Client: How does an antibody grip a mostly helical surface where nonpolar side chains lie among polar groups that need hydrogen-bond partners? My target is a bacterial STAS domain-containing protein: MPIEYRKNLAVLTDNVTVEEAEGLLGWVQERPEARVDLAGCQHLHTAVLQVLMAADLRVTAWPADAELTAWLRTVLRDRQAA
My starting Fv, numbered sequentially along each chain, is: VH: QVQLQESGPGLVKPSETLSLTCTVSGFSLRLTLIHWVRQAPGKGLEWLGVISSHGNKYYNTPFTSRLTISVDTSKNQFSLKLSSVTAADTAVYYCARTILLYFDHWGQGTLVTVSS VL: EIVLTQSPDFQSVTPKEKVTITCRASQSVGSTLHWYQQKPDQSPKLLIKHASTLVSGIPSRFSGSGSGTDFTLTINSLEAEDAATYYCQQSESLPMTFGQGTKLEIK

Here is the predicted structure of the unmutated complex.
Amino acid sequence: MPIEYRKNLAVLTDNVTVEEAEGLLGWVQERPEARVDLAGCQHLHTAVLQVLMAADLRVTAWPADAELTAWLRTVLRDRQAA
Amino acid sequence: QVQLQESGPGLVKPSETLSLTCTVSGFSLRLTLIHWVRQAPGKGLEWLGVISSHGNKYYNTPFTSRLTISVDTSKNQFSLKLSSVTAADTAVYYCARTILLYFDHWGQGTLVTVSS
Amino acid sequence: EIVLTQSPDFQSVTPKEKVTITCRASQSVGSTLHWYQQKPDQSPKLLIKHASTLVSGIPSRFSGSGSGTDFTLTINSLEAEDAATYYCQQSESLPMTFGQGTKLEIK
């Protein structure tokens, strides 16, 4: 599965498609302190991106792909970056 | 009752800044996105951008240099500013909500005319 | 950017006829395509979400079909109140985009 759910952490890996977006949305609704790990993420659908934008999740690790990371940083606030 | 209401001046002079407010009620701002869409008289719908209640945002490419979208959650208000306007910016401006992917609620729209 | 092209731009229609409006995407949008109705001086109203899912409260004469690049909105038996402009909208990628619209008028 592209998303592994832990207690307050969602781990996104490989290609995260539109099919995952409603599950992620439901998961974050109950978890205001939820975080996201994008280290293994290679692609994500804009539906998933919009859940991340709306929930403003703390990103614990950014994707290995520098271009994907740069793009995501333009639309997601890095609450841990300095 | 979910409600969105646009407001602002109906007339703006060329080269000045168009400023609009979308006031929302009847839903939690958490996990929602507010979009701005405009429609020139007799024309189709044009997507301008999106913002979350936390300030995460994305602007449509033609507008990246002129558009600013912002939020004040203490007032349940989302704002749009479009600088350096011309007659081509004359349109009805809508705010609209998504939870995911589609616009399930729209404001009534407000006409802004750019004219000397 | 994904361009949505609707056909026809305009159609004059007779009540009780079946009406078909198409939307073609410049690249695949899967099923993340939605249909709206806009009557004069009103805001758009969602009819169909995810290509084929009828929104609660919308009359059953409306239906949607398609996936990938080719989509269809069908009004099975047109009523006078269906005179409006119809738009498709994709949410596969940002920026979100709309088709140019299809205006239906009653003969």

Consultant: It combines packing with hydrogen bonds. Heavy-chain L31, L33, L100 and L101 lie against the helices, while heavy-chain R30, S52 and N56 bond to the target's backbone. All structures and binding effects here are computed, with none tested experimentally. Each round is compared with the reference, the best design so far.

Client: Is affinity likely to rise or fall with heavy-chain L to V at position 33 and light-chain T to V at 32?

Consultant: It is predicted to fall. Heavy-chain L33 reaches target Q50 and A54, whereas the shorter valine keeps only A54. New hydrogen bonds to Q50 elsewhere apparently don't compensate. Light-chain position 32 stays marginal.

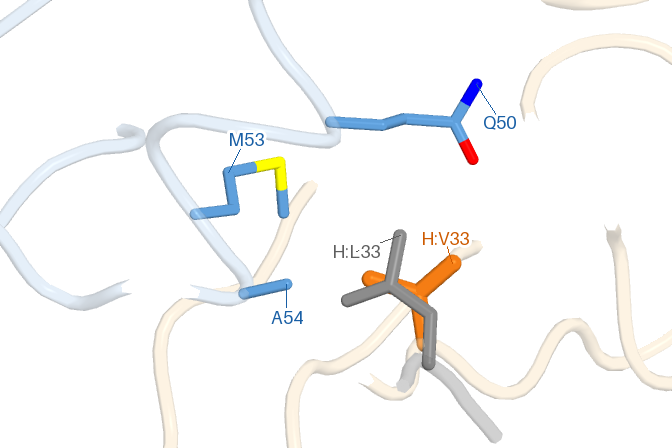
Heavy-chain L to V at 33 beside target Q50, M53 and A54, with the old side chain gray, the new orange and the target blue. Dashes in these pictures mark polar contacts in a single prediction; the text counts only contacts that most of the models share.

Client: Is it favourable to combine heavy-chain L to Y at position 33, V to L at 50 and N to G at 56 with light-chain L to E at 94?

Consultant: No, the prediction is strongly unfavourable. No reliable pose emerges, so the cause is uncertain, though glycine removes the amide that bonds to target M53, D56 and R77.

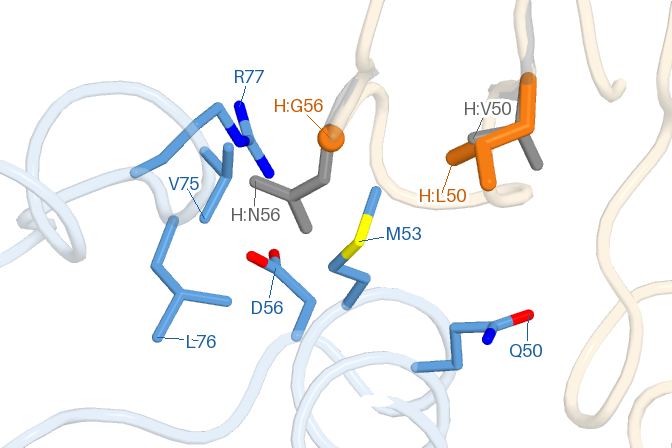
Heavy-chain N to G at 56 and V to L at 50, overlaid on the earlier pose near target M53, D56 and R77.

Client: How would heavy-chain L to Y at position 31 and L to W at 33 change the interaction?

Consultant: They are expected to weaken it greatly. The leucines fit against target residues including L25, V28 and A54. The variant cannot be placed confidently, perhaps because two large rings overcrowd that surface.

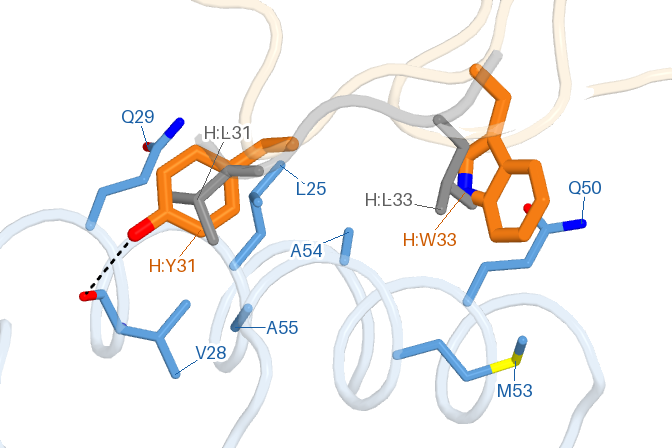
Heavy-chain L to Y at 31 and L to W at 33, near target L25, V28 and A54.

Client: Does the hold differ with heavy-chain L to T at position 33, H to Q at 35 and K to F at 57, plus light-chain S to I at 93?

Consultant: Yes, the modelled hold loosens. Small, polar threonine only grazes target Q50 and A54, a plausible cost, and heavy-chain L100 loses target A21. The other new side chains make little contact.

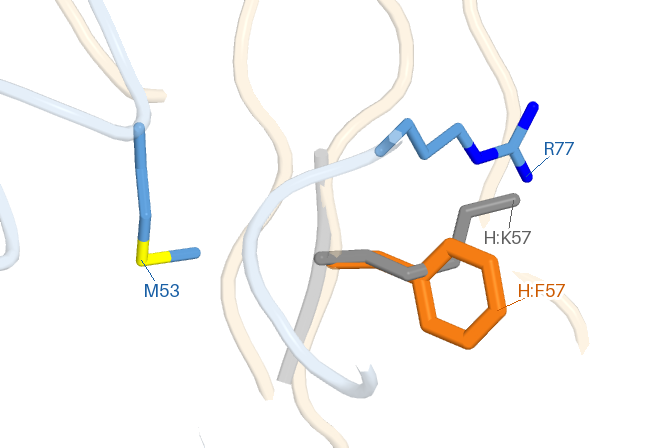
Heavy-chain K to F at 57, near target M53 and R77.

Client: If I introduce heavy-chain T to V at position 32 and light-chain M to S at 96, does binding go down?

Consultant: No, predicted binding goes up, and this becomes the reference. The contacts don't explain why: valine skims target A54 as threonine does, and serine gives up a faint contact with target Q50.

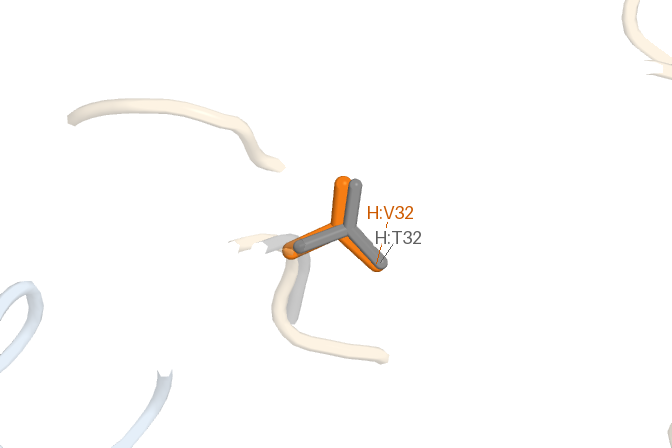
Heavy-chain T to V at 32, with no target residue close enough to draw.

Client: Is heavy-chain R to I at position 30, with K to E at 57, worse than the reference?

Consultant: Yes, it is predicted to be much worse. Isoleucine cannot replace arginine's hydrogen bonds to the backbone of target V28 and Q29, and loses target P32 too. The glutamate stays peripheral, but its reversed charge may contribute.

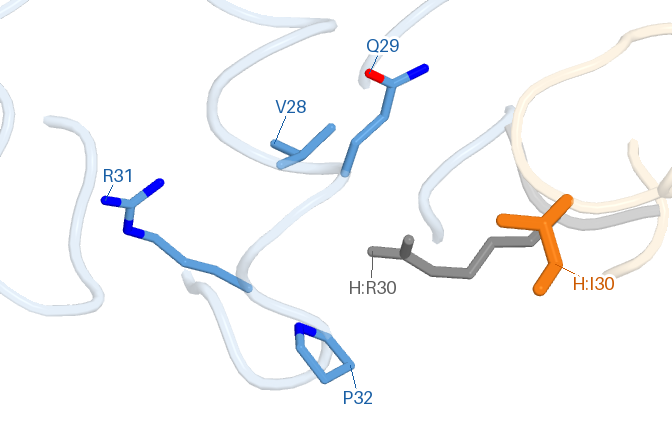
Heavy-chain R to I at 30, near target V28, Q29 and P32.

Client: Would affinity rise or fall with heavy-chain R to H at position 30, L to I at 31, N to R at 56 and I to Y at 99?

Consultant: A large fall is predicted. Heavy-chain H30 loses the backbone bonds, I31 loses target V28, and Y99 remains marginal. Heavy-chain R56 bonds to the backbone of target L52, A55, L57 and R77, but no longer M53. Extra hydrogen bonds need not mean a better fit.

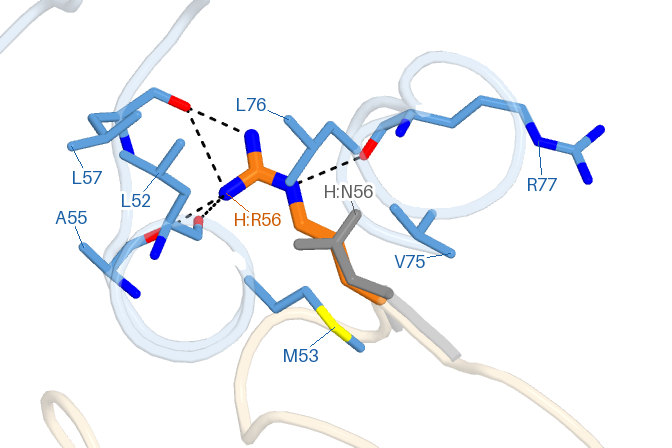
Heavy-chain N to R at 56, among target L52, M53, A55, L57 and R77.

Client: Are heavy-chain G to Q at position 55 and L to I at 100 favourable?

Consultant: They are predicted to be neutral, so the reference stays. Isoleucine keeps target A21, E22 and A47 and adds L25 and V51, while glutamine brushes target R77. The broader packing brings no evident net gain.

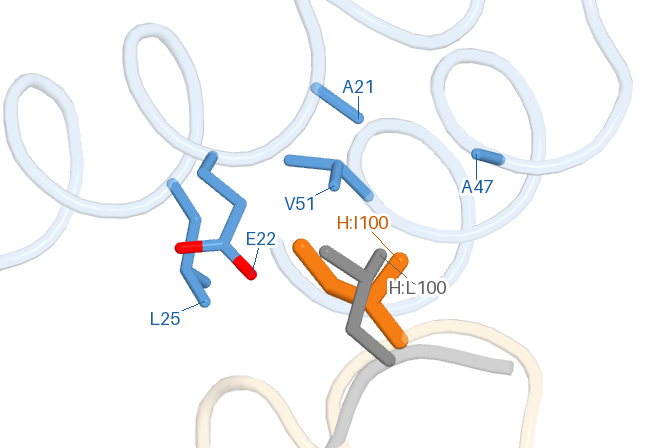
Heavy-chain L to I at 100, among target A21, E22, L25, A47 and V51.

Client: How would heavy-chain L to H at position 31, H to V at 54, T to S at 98 and L to I at 100 affect binding?

Consultant: They are expected to strengthen it, and all four carry forward. Histidine keeps leucine's packing and adds a backbone-to-backbone bond with target A54. Valine stays against target D56 but drops a bond to A54, serine remains marginal, and isoleucine again reaches target L25 and V51. No single mutation can take the credit. Heavy-chain R30 loses its backbone bonds, so those seem dispensable here.

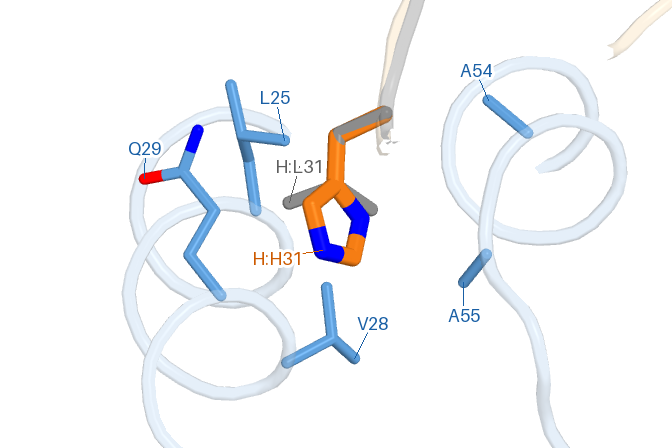
Heavy-chain L to H at 31, among target L25, V28, Q29, A54 and A55.

Client: Does the grip change with heavy-chain R to A at position 30, L to V at 33 and N to P at 56, plus light-chain L to G at 94?

Consultant: Yes, the computed grip weakens sharply. Valine loses target M53 and A54, and proline cannot donate asparagine's hydrogen bonds, so the central fit probably suffers. Glycine trades packing on target T46 for a backbone bond, while alanine gives up only faint contacts.

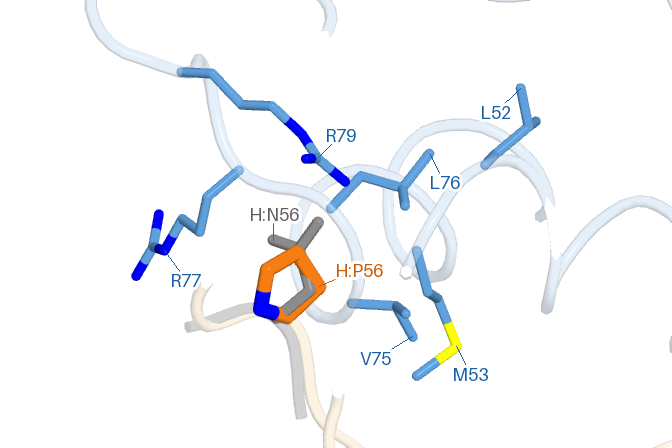
Heavy-chain N to P at 56, near target M53, R77 and R79.

Client: Does binding drop with heavy-chain R to M at position 30, V to I at 54 and K to F at 57, plus light-chain S to E at 91?

Consultant: No, predicted binding holds steady, and the reference is unchanged. Isoleucine adds target R79 and phenylalanine meets target R77, perhaps offsetting packing lost elsewhere. Glutamate hardly engages and methionine makes no lasting contact, again suggesting that this reference can spare heavy-chain R30.

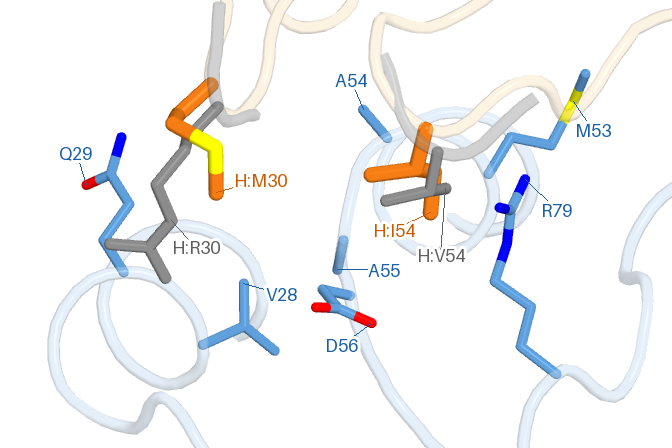
Heavy-chain V to I at 54 and R to M at 30, with target V28, Q29, D56 and R79.

Client: Is binding worse with heavy-chain H to V at position 31, S to L at 52 and K to T at 57, plus light-chain S to G at 91?

Consultant: Yes, far worse by prediction, with no dependable pose. Heavy-chain S52 bonds to the backbone of target M53, and leucine adds bulk while removing the hydroxyl. That is a reasonable suspect, as is disturbing heavy-chain H31's packing.

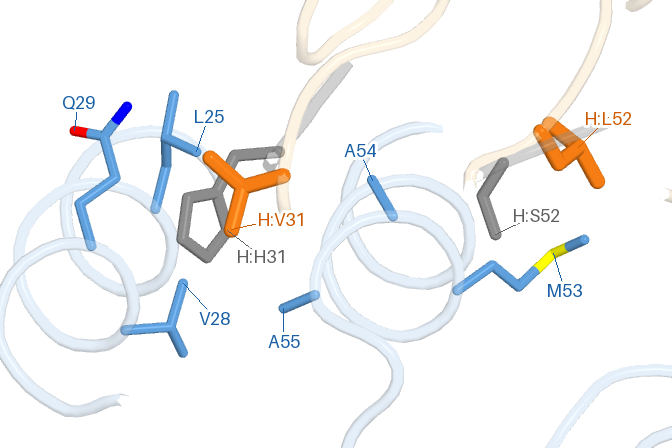
Heavy-chain H to V at 31 and S to L at 52, with target Q29, M53 and A54.

Client: Assess the affinity with heavy-chain S to G at position 53 and V to Y at 54, plus light-chain T to S at 32 and S to T at 93.

Consultant: A loss is expected. Tyrosine spreads over target A54, A55 and D56, but that position's backbone bond to target R77 disappears, as does light-chain E92's to target T46. The ring may shift the fit, although the other mutations, with little direct contact, could also matter.

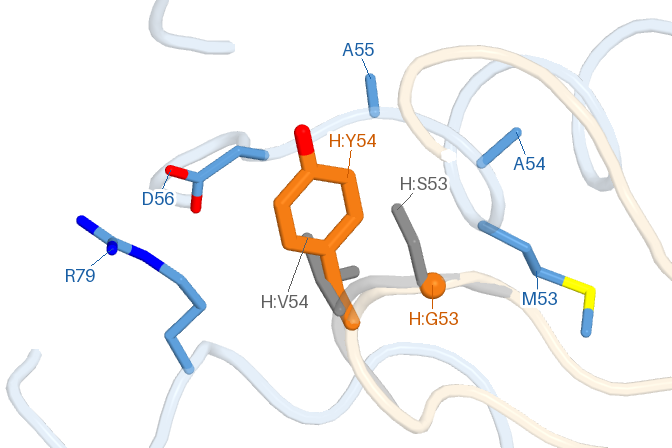
Heavy-chain V to Y at 54 and S to G at 53, near target A54, A55 and D56.

Client: Are heavy-chain L to I at position 29, G to Q at 55 and K to T at 57 favourable alongside light-chain P to L at 95?

Consultant: Yes, the prediction is favourable, making this the reference. None of the four engages the target closely before or after, so the effect looks indirect. Light-chain L94 gains target M53 and W71, and light-chain T32 settles against target H45. Replacing proline may let the loop carrying L94 adjust.

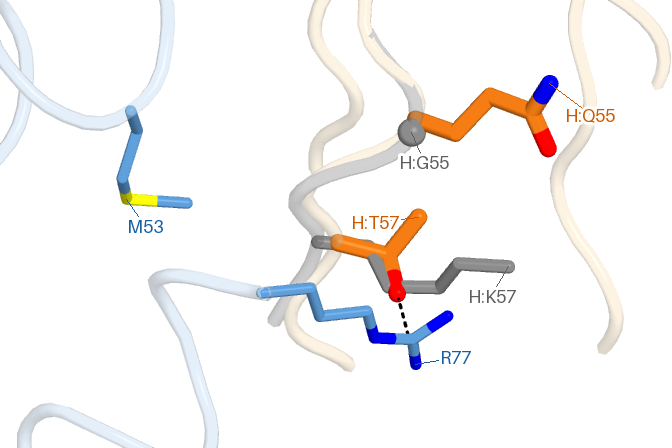
Heavy-chain K to T at 57 and G to Q at 55, near target M53 and R77.

Client: How would binding respond to heavy-chain V to L at position 54, N to D at 56 and L to V at 101, plus light-chain L to I at 94?

Consultant: It is predicted to weaken greatly. Aspartate forms a salt bridge with target R79 but lacks the amide donor for the backbone of M53 and R77, probably a poor trade. Light-chain I94 also loses target M53, and heavy-chain L54 loses target R79. Heavy-chain V101 keeps leucine's contacts.

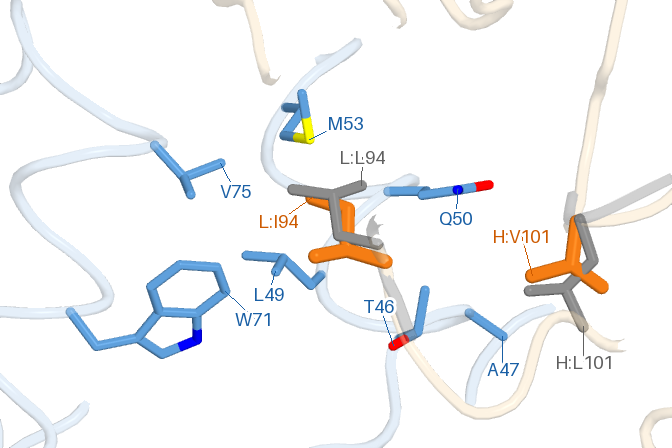
Light-chain L to I at 94 and heavy-chain L to V at 101, with target T46, A47, M53 and W71.

Client: Which design comes out best overall?

Consultant: The one from round fourteen, which also carries the mutations of rounds five and nine. It is predicted to bind far better than the start: VH: QVQLQESGPGLVKPSETLSLTCTVSGFSIRHVLIHWVRQAPGKGLEWLGVISSVQNTYYNTPFTSRLTISVDTSKNQFSLKLSSVTAADTAVYYCARSIILYFDHWGQGTLVTVSS VL: EIVLTQSPDFQSVTPKEKVTITCRASQSVGSTLHWYQQKPDQSPKLLIKHASTLVSGIPSRFSGSGSGTDFTLTINSLEAEDAATYYCQQSESLLSTFGQGTKLEIK

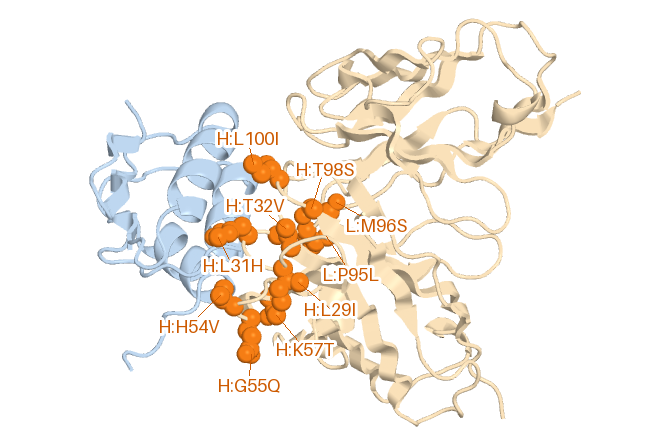
The final complex, with the target pale blue, the binder pale orange and side chains that differ from the start as orange spheres.

Client: So what does this target want from a binder?

Consultant: The predictions favour small hydrogen-bond donors facing its backbone: heavy-chain S52 for target M53, and heavy-chain N56 for target M53 and R77. Around them, they favour medium aliphatic side chains. Heavy-chain L33 covers target Q50, M53 and A54, heavy-chain I100 and L101 cover the patch around target A47, and light-chain L94 reaches target M53 and W71. Heavy-chain H31, V54 and Y58 extend the packing, while light-chain E92 bonds to target H45.

They argue against shrinking heavy-chain L33 or making it aromatic, replacing heavy-chain N56, or enlarging heavy-chain S52. Every such variant fares worse, although each carries other mutations too. The favoured designs preserve that core and vary its neighbours, including residues that scarcely meet the target.